Client: What is the target, and where does the binder sit on it?

Consultant: It is a DUF302 domain-containing protein from Hyphomicrobiales. The site is a largely hydrophobic surface where strands meet neighbouring helices and loops. Every structure and effect discussed here is a computational prediction, judged at the binding interface, rather than a measurement.

Client: Here is the target sequence: MTELSALLPNVVTTTPQHHLKVTSSYGFEETLHRLRQSISAADLWVIHEIDPQALLRKGGYAIPPLRQILWFHPRLMARLLLTDPGVVPEAPLKFVVFAAASGVTVTAFNPMLVFSPYPDLAMFASELFDITNRMLLTVSAADEVLR

And here is the starting design, a 94-residue minibinder: SDGLPSPKEMFEEIKAIYRERRRLFANDDDDVAWLKGRIAASFHDLMIAWAAYRVARRRGTGGEIRRALEELQRAMRRVRRQLRELRDELRRRQ

Modelled complex:
């Protein structure tokens, strides 16, 4: 029951939103541009971008545009290390940008959930949640920001 | 504090590496995606090494500080070498 049952059934139900997700008001490339600018404006760094569409195209598969933008910063890494080196695997954080038929979406993990196992990081998680949400606001349709 | 560079001084060098990485990564050449992925992983290790040096300067012994600095410098050399490899590969493809 305990650990596995509590984890699997609750996560699988997906009733509470464990992702932060918005529909972009912009096309795919402009959404990427605005997210990169918002990361820089937040004094954060783009660590890497992954383009699965390009890789799949080489294999003969066609998918809509999809991009992952990994972001973090050395000062945030220092705060994690000061608390517990075991937290390091939770970084970097990321955005996933996907051009679906209905529009472009941006998804991120909720930092409050990512860092919830680490009580000493509660303020850190809250700060990152606010920053993440603010970055999503730069591209969002207004009615989706706080979901 | 005594002949060793400060974490702030080292951070300025890392910022320069970050800017160069951003410049060299600004392309859509899928043939170098594997090398970009390796550089991104090494750059993440560099961020960790800098953070560890900052922590060591705050809480560490002299030995821990020196070891953390050596690891940081090693991580910086690795990323710089890999960026040079990417630059050379991009030039060969032009």
């Amino acid at each position: 029951m305990t650990e596995l049952s509590a984890l699997l059934p609750n996560v699988v139900t997906t009733t509470p939103q464990h992702h932060l997700k918005v529909t972009s008001s912009y096309g795919f490339e402009e959404t990427l541009h605005r997210l990169r600018q918002s990361i820089s404006a937040a004094d954060l760094w783009v660590i890497h971008e992954i383009d699965p569409q390009a890789l799949l195209r080489k294999g003969g598969y066609a998918i809509p545009p999809l991009r992952q933008i990994l972001w973090f910063h050395p000062r945030l890494m220092a705060r994690l290390l000061l608390t517990d080196p075991g937290v390091v695997p939770e970084a970097p954080l990321k955005f996933v940008v996907f051009a679906a038929a209905s529009g472009v979406t941006v998804t991120a993990f909720n930092p409050m959930l990512v860092f919830s196992p680490y009580p000493d990081l509660a303020m850190f998680a809250s700060e990152l949640f606010d920053i993440t949400n603010r970055m999503l606001l730069t591209v969002s349709a207004a009615d989706e920001v706080l979901r | 504090s005594d002949g060793l560079p400060s974490p702030k001084e080292m951070f300025e060098e890392i910022k320069a590496i970050y800017r160069e990485r951003r410049r060299l990564f600004a392309n859509d050449d899928d043939d170098v995606a594997w090398l970009k992925g390796r550089i991104a992983a090494s750059f993440h290790d560099l961020m960790i090494a800098w953070a560890a040096y900052r922590v060591a300067r705050r809480r560490g012994t002299g030995g821990e500080i020196r070891r953390a600095l050596e690891e940081l410098q090693r991580a910086m050399r690795r990323v710089r070498r890999q960026l040079r490899e990417l630059r050379d590969e991009l030039r060969r493809r032009q």

What does K8E, in the binder's first helix, do?

Consultant: It is expected to help a great deal. Neither residue holds a steady contact with the target in this comparison, so direct contacts don't explain the gain. Elsewhere, binder I14 gains target P74 and binder W50 gains target R75, while binder H44 loses target M77. Reversing the charge may ease the approach to the positive R75. This variant becomes the template, the best design so far, on which replacements are made.

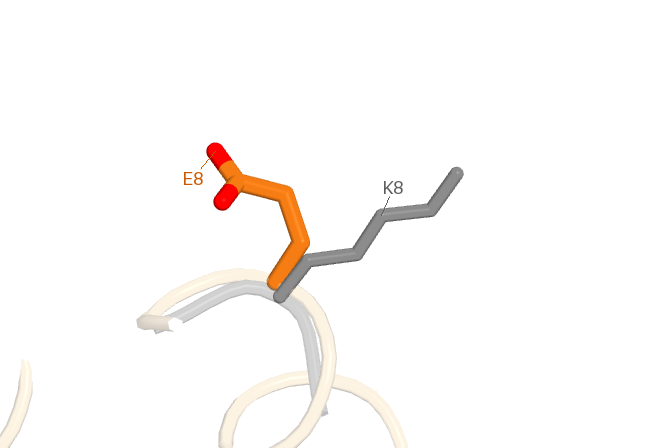
K8E, with the old side chain gray and the new one orange; target residues, blue in close-ups, are too distant to be drawn here. Throughout, dashed lines are the polar contacts of just the one model drawn; only those that persist from model to model count as bonds in the text.

Client: What about H44W, in the second helix?

Consultant: The modelled interaction gets stronger. In the template, histidine touches target I47 and P92. Tryptophan keeps both and adds F72, M77 and A91, although binder I14 loses target P74. The larger, less polar ring probably fills this hydrophobic pocket more completely. H44W joins K8E in the template.

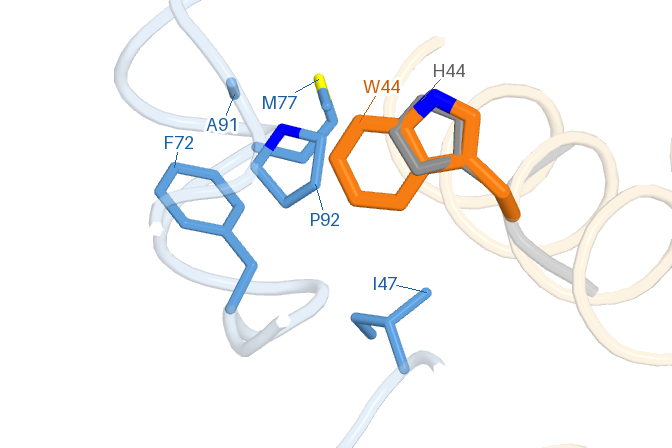
H44W, with target I47, F72, M77, A91 and P92.

Client: And the same residue next door, F43W?

Consultant: That variant is expected to be a far weaker binder. The phenylalanine rests against target W45, but with tryptophan the binder cannot be placed reliably, so there are no new contacts to interpret. The bigger ring may not fit beside W45. The template keeps F43.

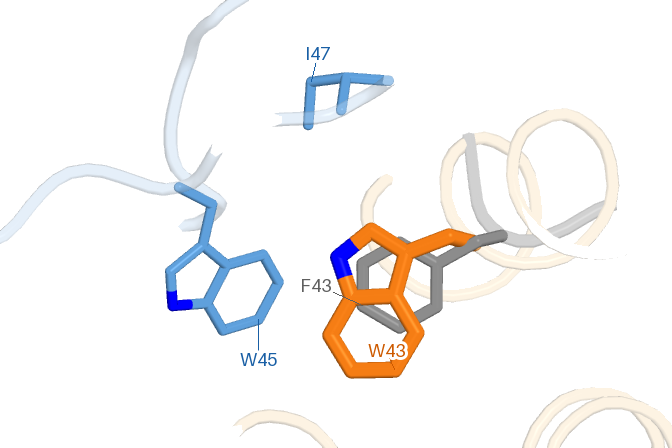
F43W, with target W45 and I47.

Client: How does D31K, in a binder loop, fare?

Consultant: It is expected to hurt badly. Neither side chain has a lasting partner on the target. Binder D30 gains a salt bridge with target K58, and binder R22 meets target V46 while coming close to the like-charged target R36. That repulsion might contribute, but the contacts don't clearly account for so large a loss. D31 stays.

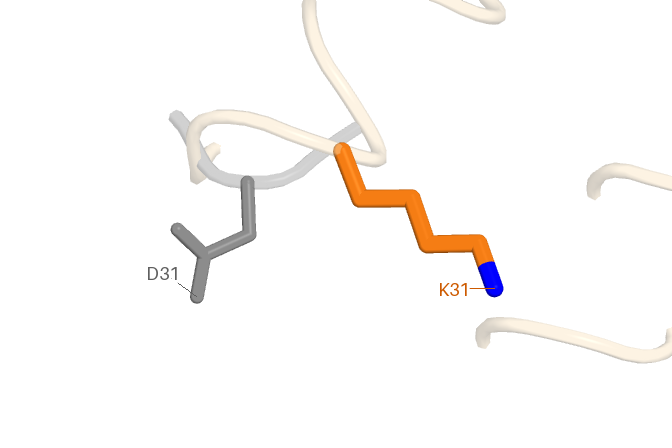
D31K, with the old binder laid onto the new pose and no target residue near enough to draw.

Client: What happens with K15M, in the first helix?

Consultant: The modelled interaction gets weaker. Methionine lies against target W45 just as lysine does. Binder M47 also picks up W45, while binder R21 stops leaning on target I47. The cause is unclear, though a chain with a charged tip may suit this spot better than a wholly nonpolar one. The template retains K15.

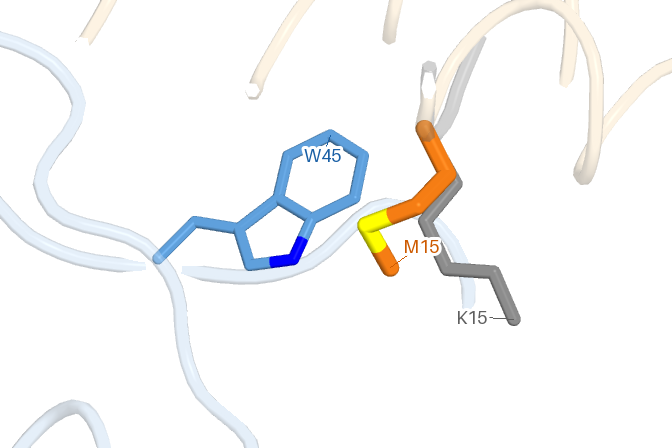
K15M, with target W45.

Client: And R22K, further along that helix?

Consultant: Predicted binding is about the same. Both residues only graze target S40, and binder R21 loses its packing against target I47. Exchanging positive side chains at the rim seems to matter little, and R22 stays. Since the same R21 contact disappears here, its loss alone is unlikely to explain K15M.

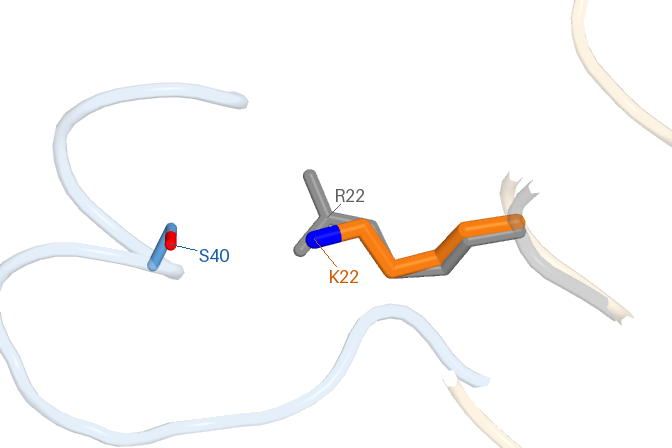
R22K, with target S40.

Client: What does F11S, also in the first helix, do?

Consultant: It is expected to hurt severely. The phenylalanine ring sits against target W45, H73 and P74, and with serine no dependable bound arrangement emerges. A small polar group presumably cannot replace a ring that spans the target's strand and the start of its helix. F11 is kept.

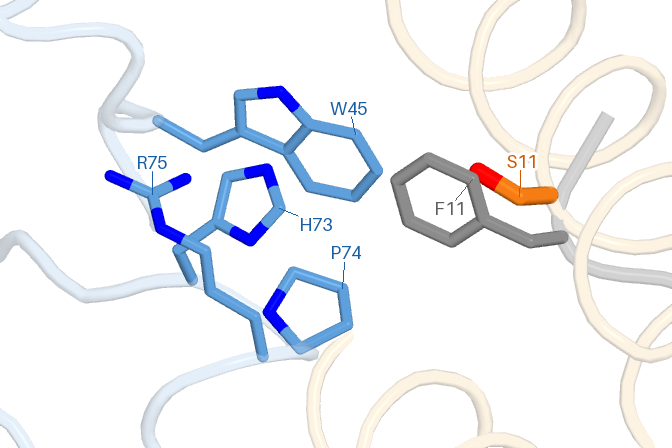
F11S, with target W45, H73, P74 and R75.

Client: How about R54V, in the second helix?

Consultant: This variant is expected to be a stronger binder. The arginine sits near target R75, putting positive charges together. Valine instead makes a nonpolar contact with target A78, and binder I14 regains target P74. Relief of repulsion and better packing may both contribute. R54V enters the template alongside K8E and H44W.

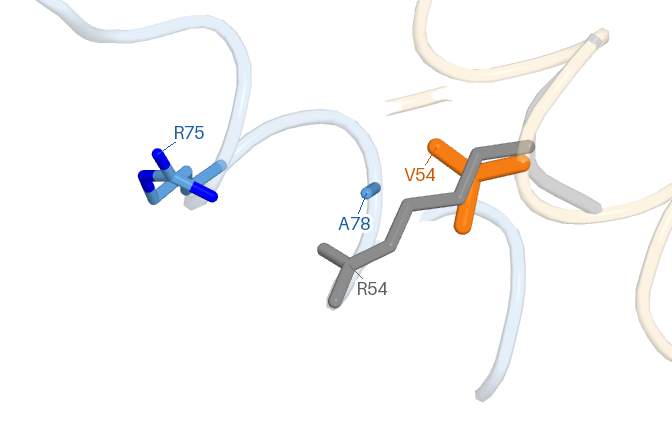
R54V, with target R75 and A78.

Client: What comes of I14V, in the first helix?

Consultant: The modelled interaction is essentially unchanged. Isoleucine reaches target W45 and P74, whereas valine, a carbon smaller, reaches only W45. That suggests the P74 contact from this position is dispensable. The template still carries I14.

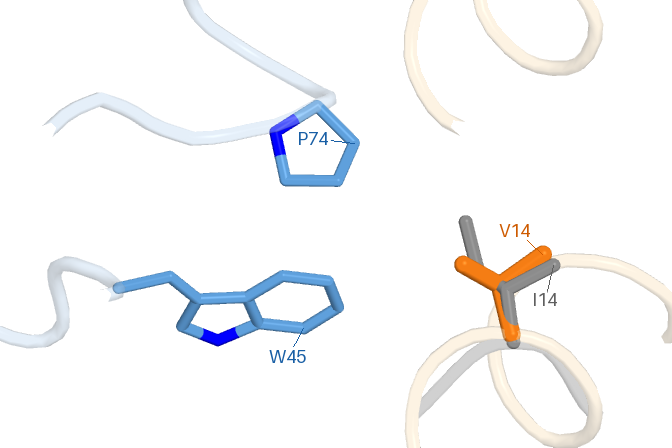
I14V, with target W45 and P74.

Client: And Y18H, a helical turn along?

Consultant: It is expected to make little difference. Tyrosine lies against target W45 and hydrogen-bonds to the backbone of target V46. Histidine keeps the W45 contact without that bond, and binder I14 loses target P74. Having a ring against W45 may matter more than the hydrogen bond, whose partners can also bond to water. Y18 remains.

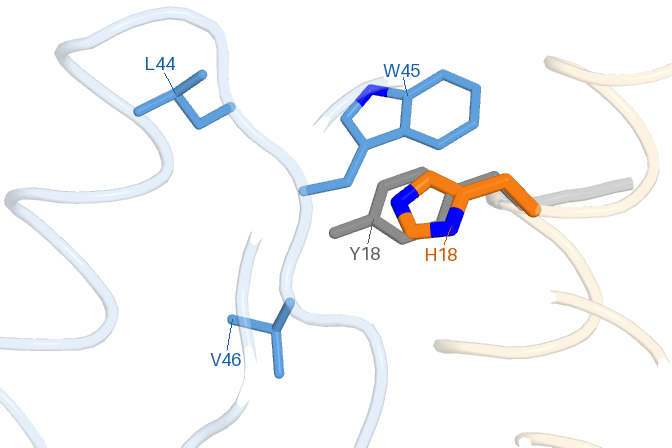
Y18H, with target L44, W45 and V46.

Client: Returning to binder position 15, what about K15R?

Consultant: Predicted binding holds level. Arginine contacts target W45 as lysine does, with no changes elsewhere. Both offer a hydrocarbon stretch ending in a positive charge, which can suit an aromatic neighbour. Taken with K15M, this suggests that the charge or polarity is useful here. The template stays with lysine.

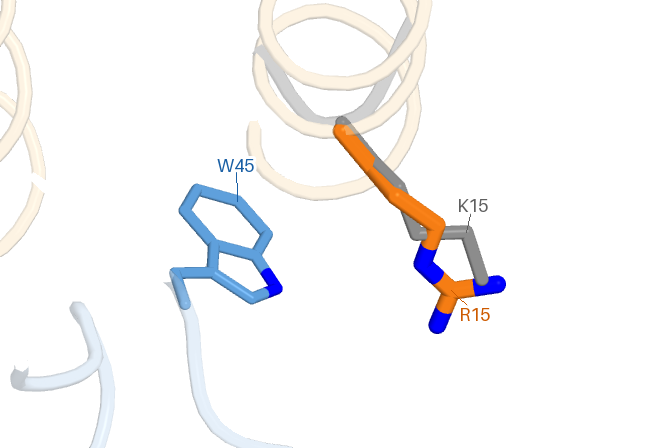
K15R, with target W45.

Client: What does F11D do?

Consultant: The modelled interaction gets much weaker. In the current template, F11 touches target W45, H73, P74 and R75, and aspartate holds none of them. The salt bridge that binder E8 makes with target R75 in this template also goes, as do the contacts of binder I14 with target P74 and binder W50 with target R75. Burying a charge on a hydrophobic patch is costly, and losing the ring probably loosens its surroundings too. F11 stays.

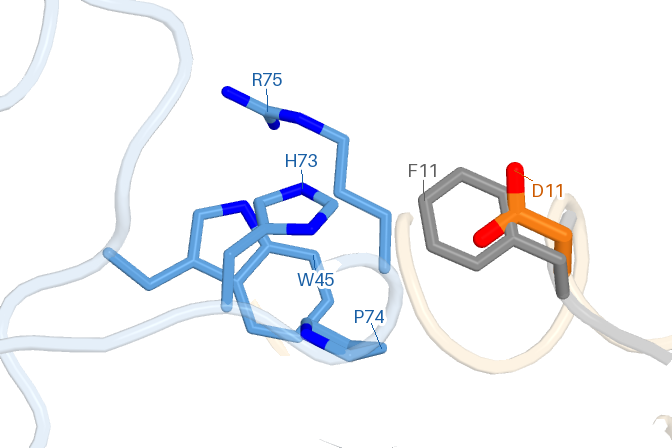
F11D, with target W45, H73, P74 and R75.

Client: How does M47N, in the second helix, turn out?

Consultant: It is expected to bind about as well as the template. Methionine touches target I47, F72, H73 and P74, while the shorter, polar asparagine keeps only P74. Binder F43 gains target I47, and binder I14 loses target P74. F43 may partly compensate, but the contacts don't fully explain the tolerance. M47 is retained.

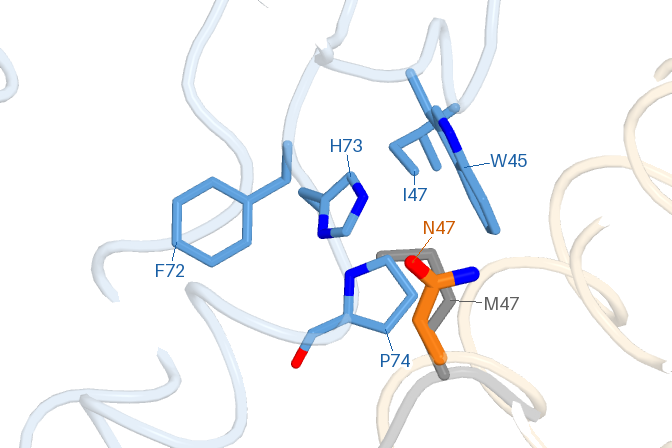
M47N, with target W45, I47, F72, H73 and P74.

Client: And R58V, later in that helix?

Consultant: There is no appreciable change in the modelled interaction. Both side chains rest on target L82, so nonpolar carbons seem sufficient for that contact, with no need for the charge. The replacement is not carried forward.

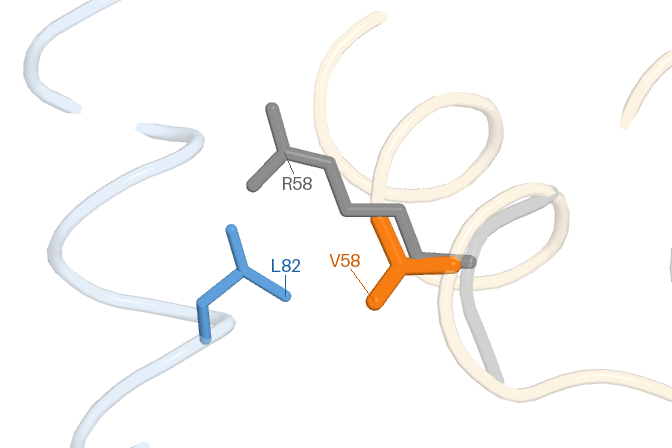
R58V, with target L82.

Client: What about F11M?

Consultant: This variant is expected to be a weaker binder, though the loss is smaller than with serine or aspartate. Methionine keeps target W45 and P74 but gives up H73 and R75, and binder I14 loses target P74. A flexible hydrophobic chain apparently does only part of the job of a broad, flat ring. The template keeps phenylalanine.

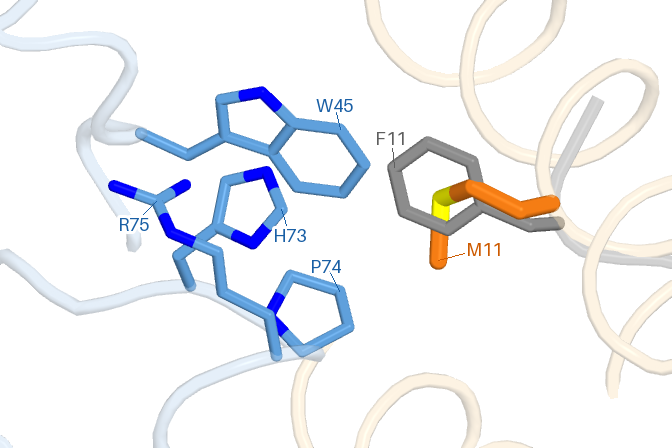
F11M, with target W45, H73, P74 and R75.

Client: And E20A, in the first helix?

Consultant: It is expected neither to help nor to hurt. Neither glutamate nor alanine engages the target consistently, which probably explains why removing the charge has so little effect. E20 stays.

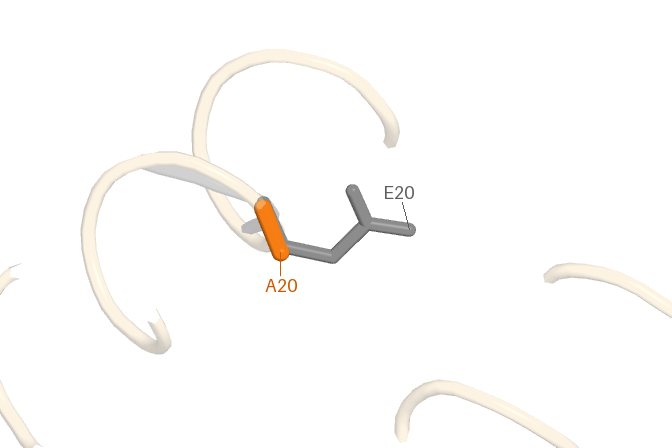
E20A, with no target residue close enough to be shown.

Client: Which design comes out best overall?

Consultant: The one carrying K8E, H44W and R54V. It is expected to be a far stronger binder than the start, and its interface is predicted with confidence. Its sequence is: SDGLPSPEEMFEEIKAIYRERRRLFANDDDDVAWLKGRIAASFWDLMIAWAAYVVARRRGTGGEIRRALEELQRAMRRVRRQLRELRDELRRRQ

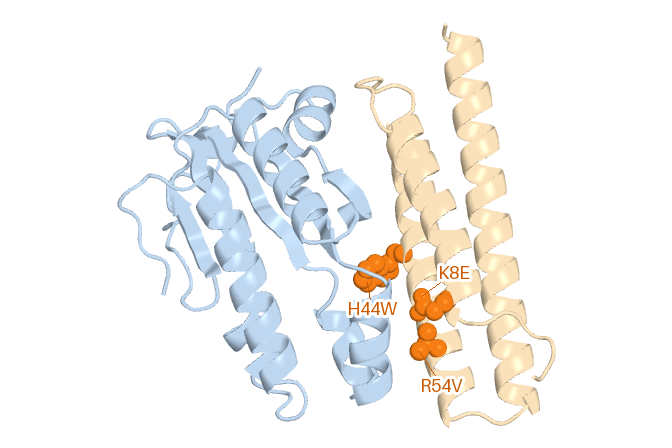
The whole final complex, with the target pale blue, the binder pale orange and the side chains changed by K8E, H44W and R54V as orange spheres.

Client: So what does this target want from a binder?

Consultant: The predictions favor well-fitted aromatic rings at the centre of the interface. Binder F11 spans target W45 and H73 through R75, binder F43 sits against target W45, and binder W44 fills the pocket of target I47, F72, M77, A91 and P92. Binder I14, K15 and Y18 also surround target W45, with valine, arginine and histidine tolerated as their respective single replacements.

Near target R75, the predictions favor less positive charge on the binder: glutamate at position 8 and a small hydrophobic valine at 54. Binder I48, A51 and V55 cover the target helix from M77 to L82, and binder R21 and R59 hydrogen-bond to the target backbone, though no variant tests these. Binder positions 20, 22, 47 and 58 accept the replacements tried.

The changes to avoid in the binder, on these predictions, are removing the ring at 11, especially for a small polar or charged group, enlarging it to tryptophan at 43, trading the positive side chain at 15 for methionine, and reversing the negative charge at 31.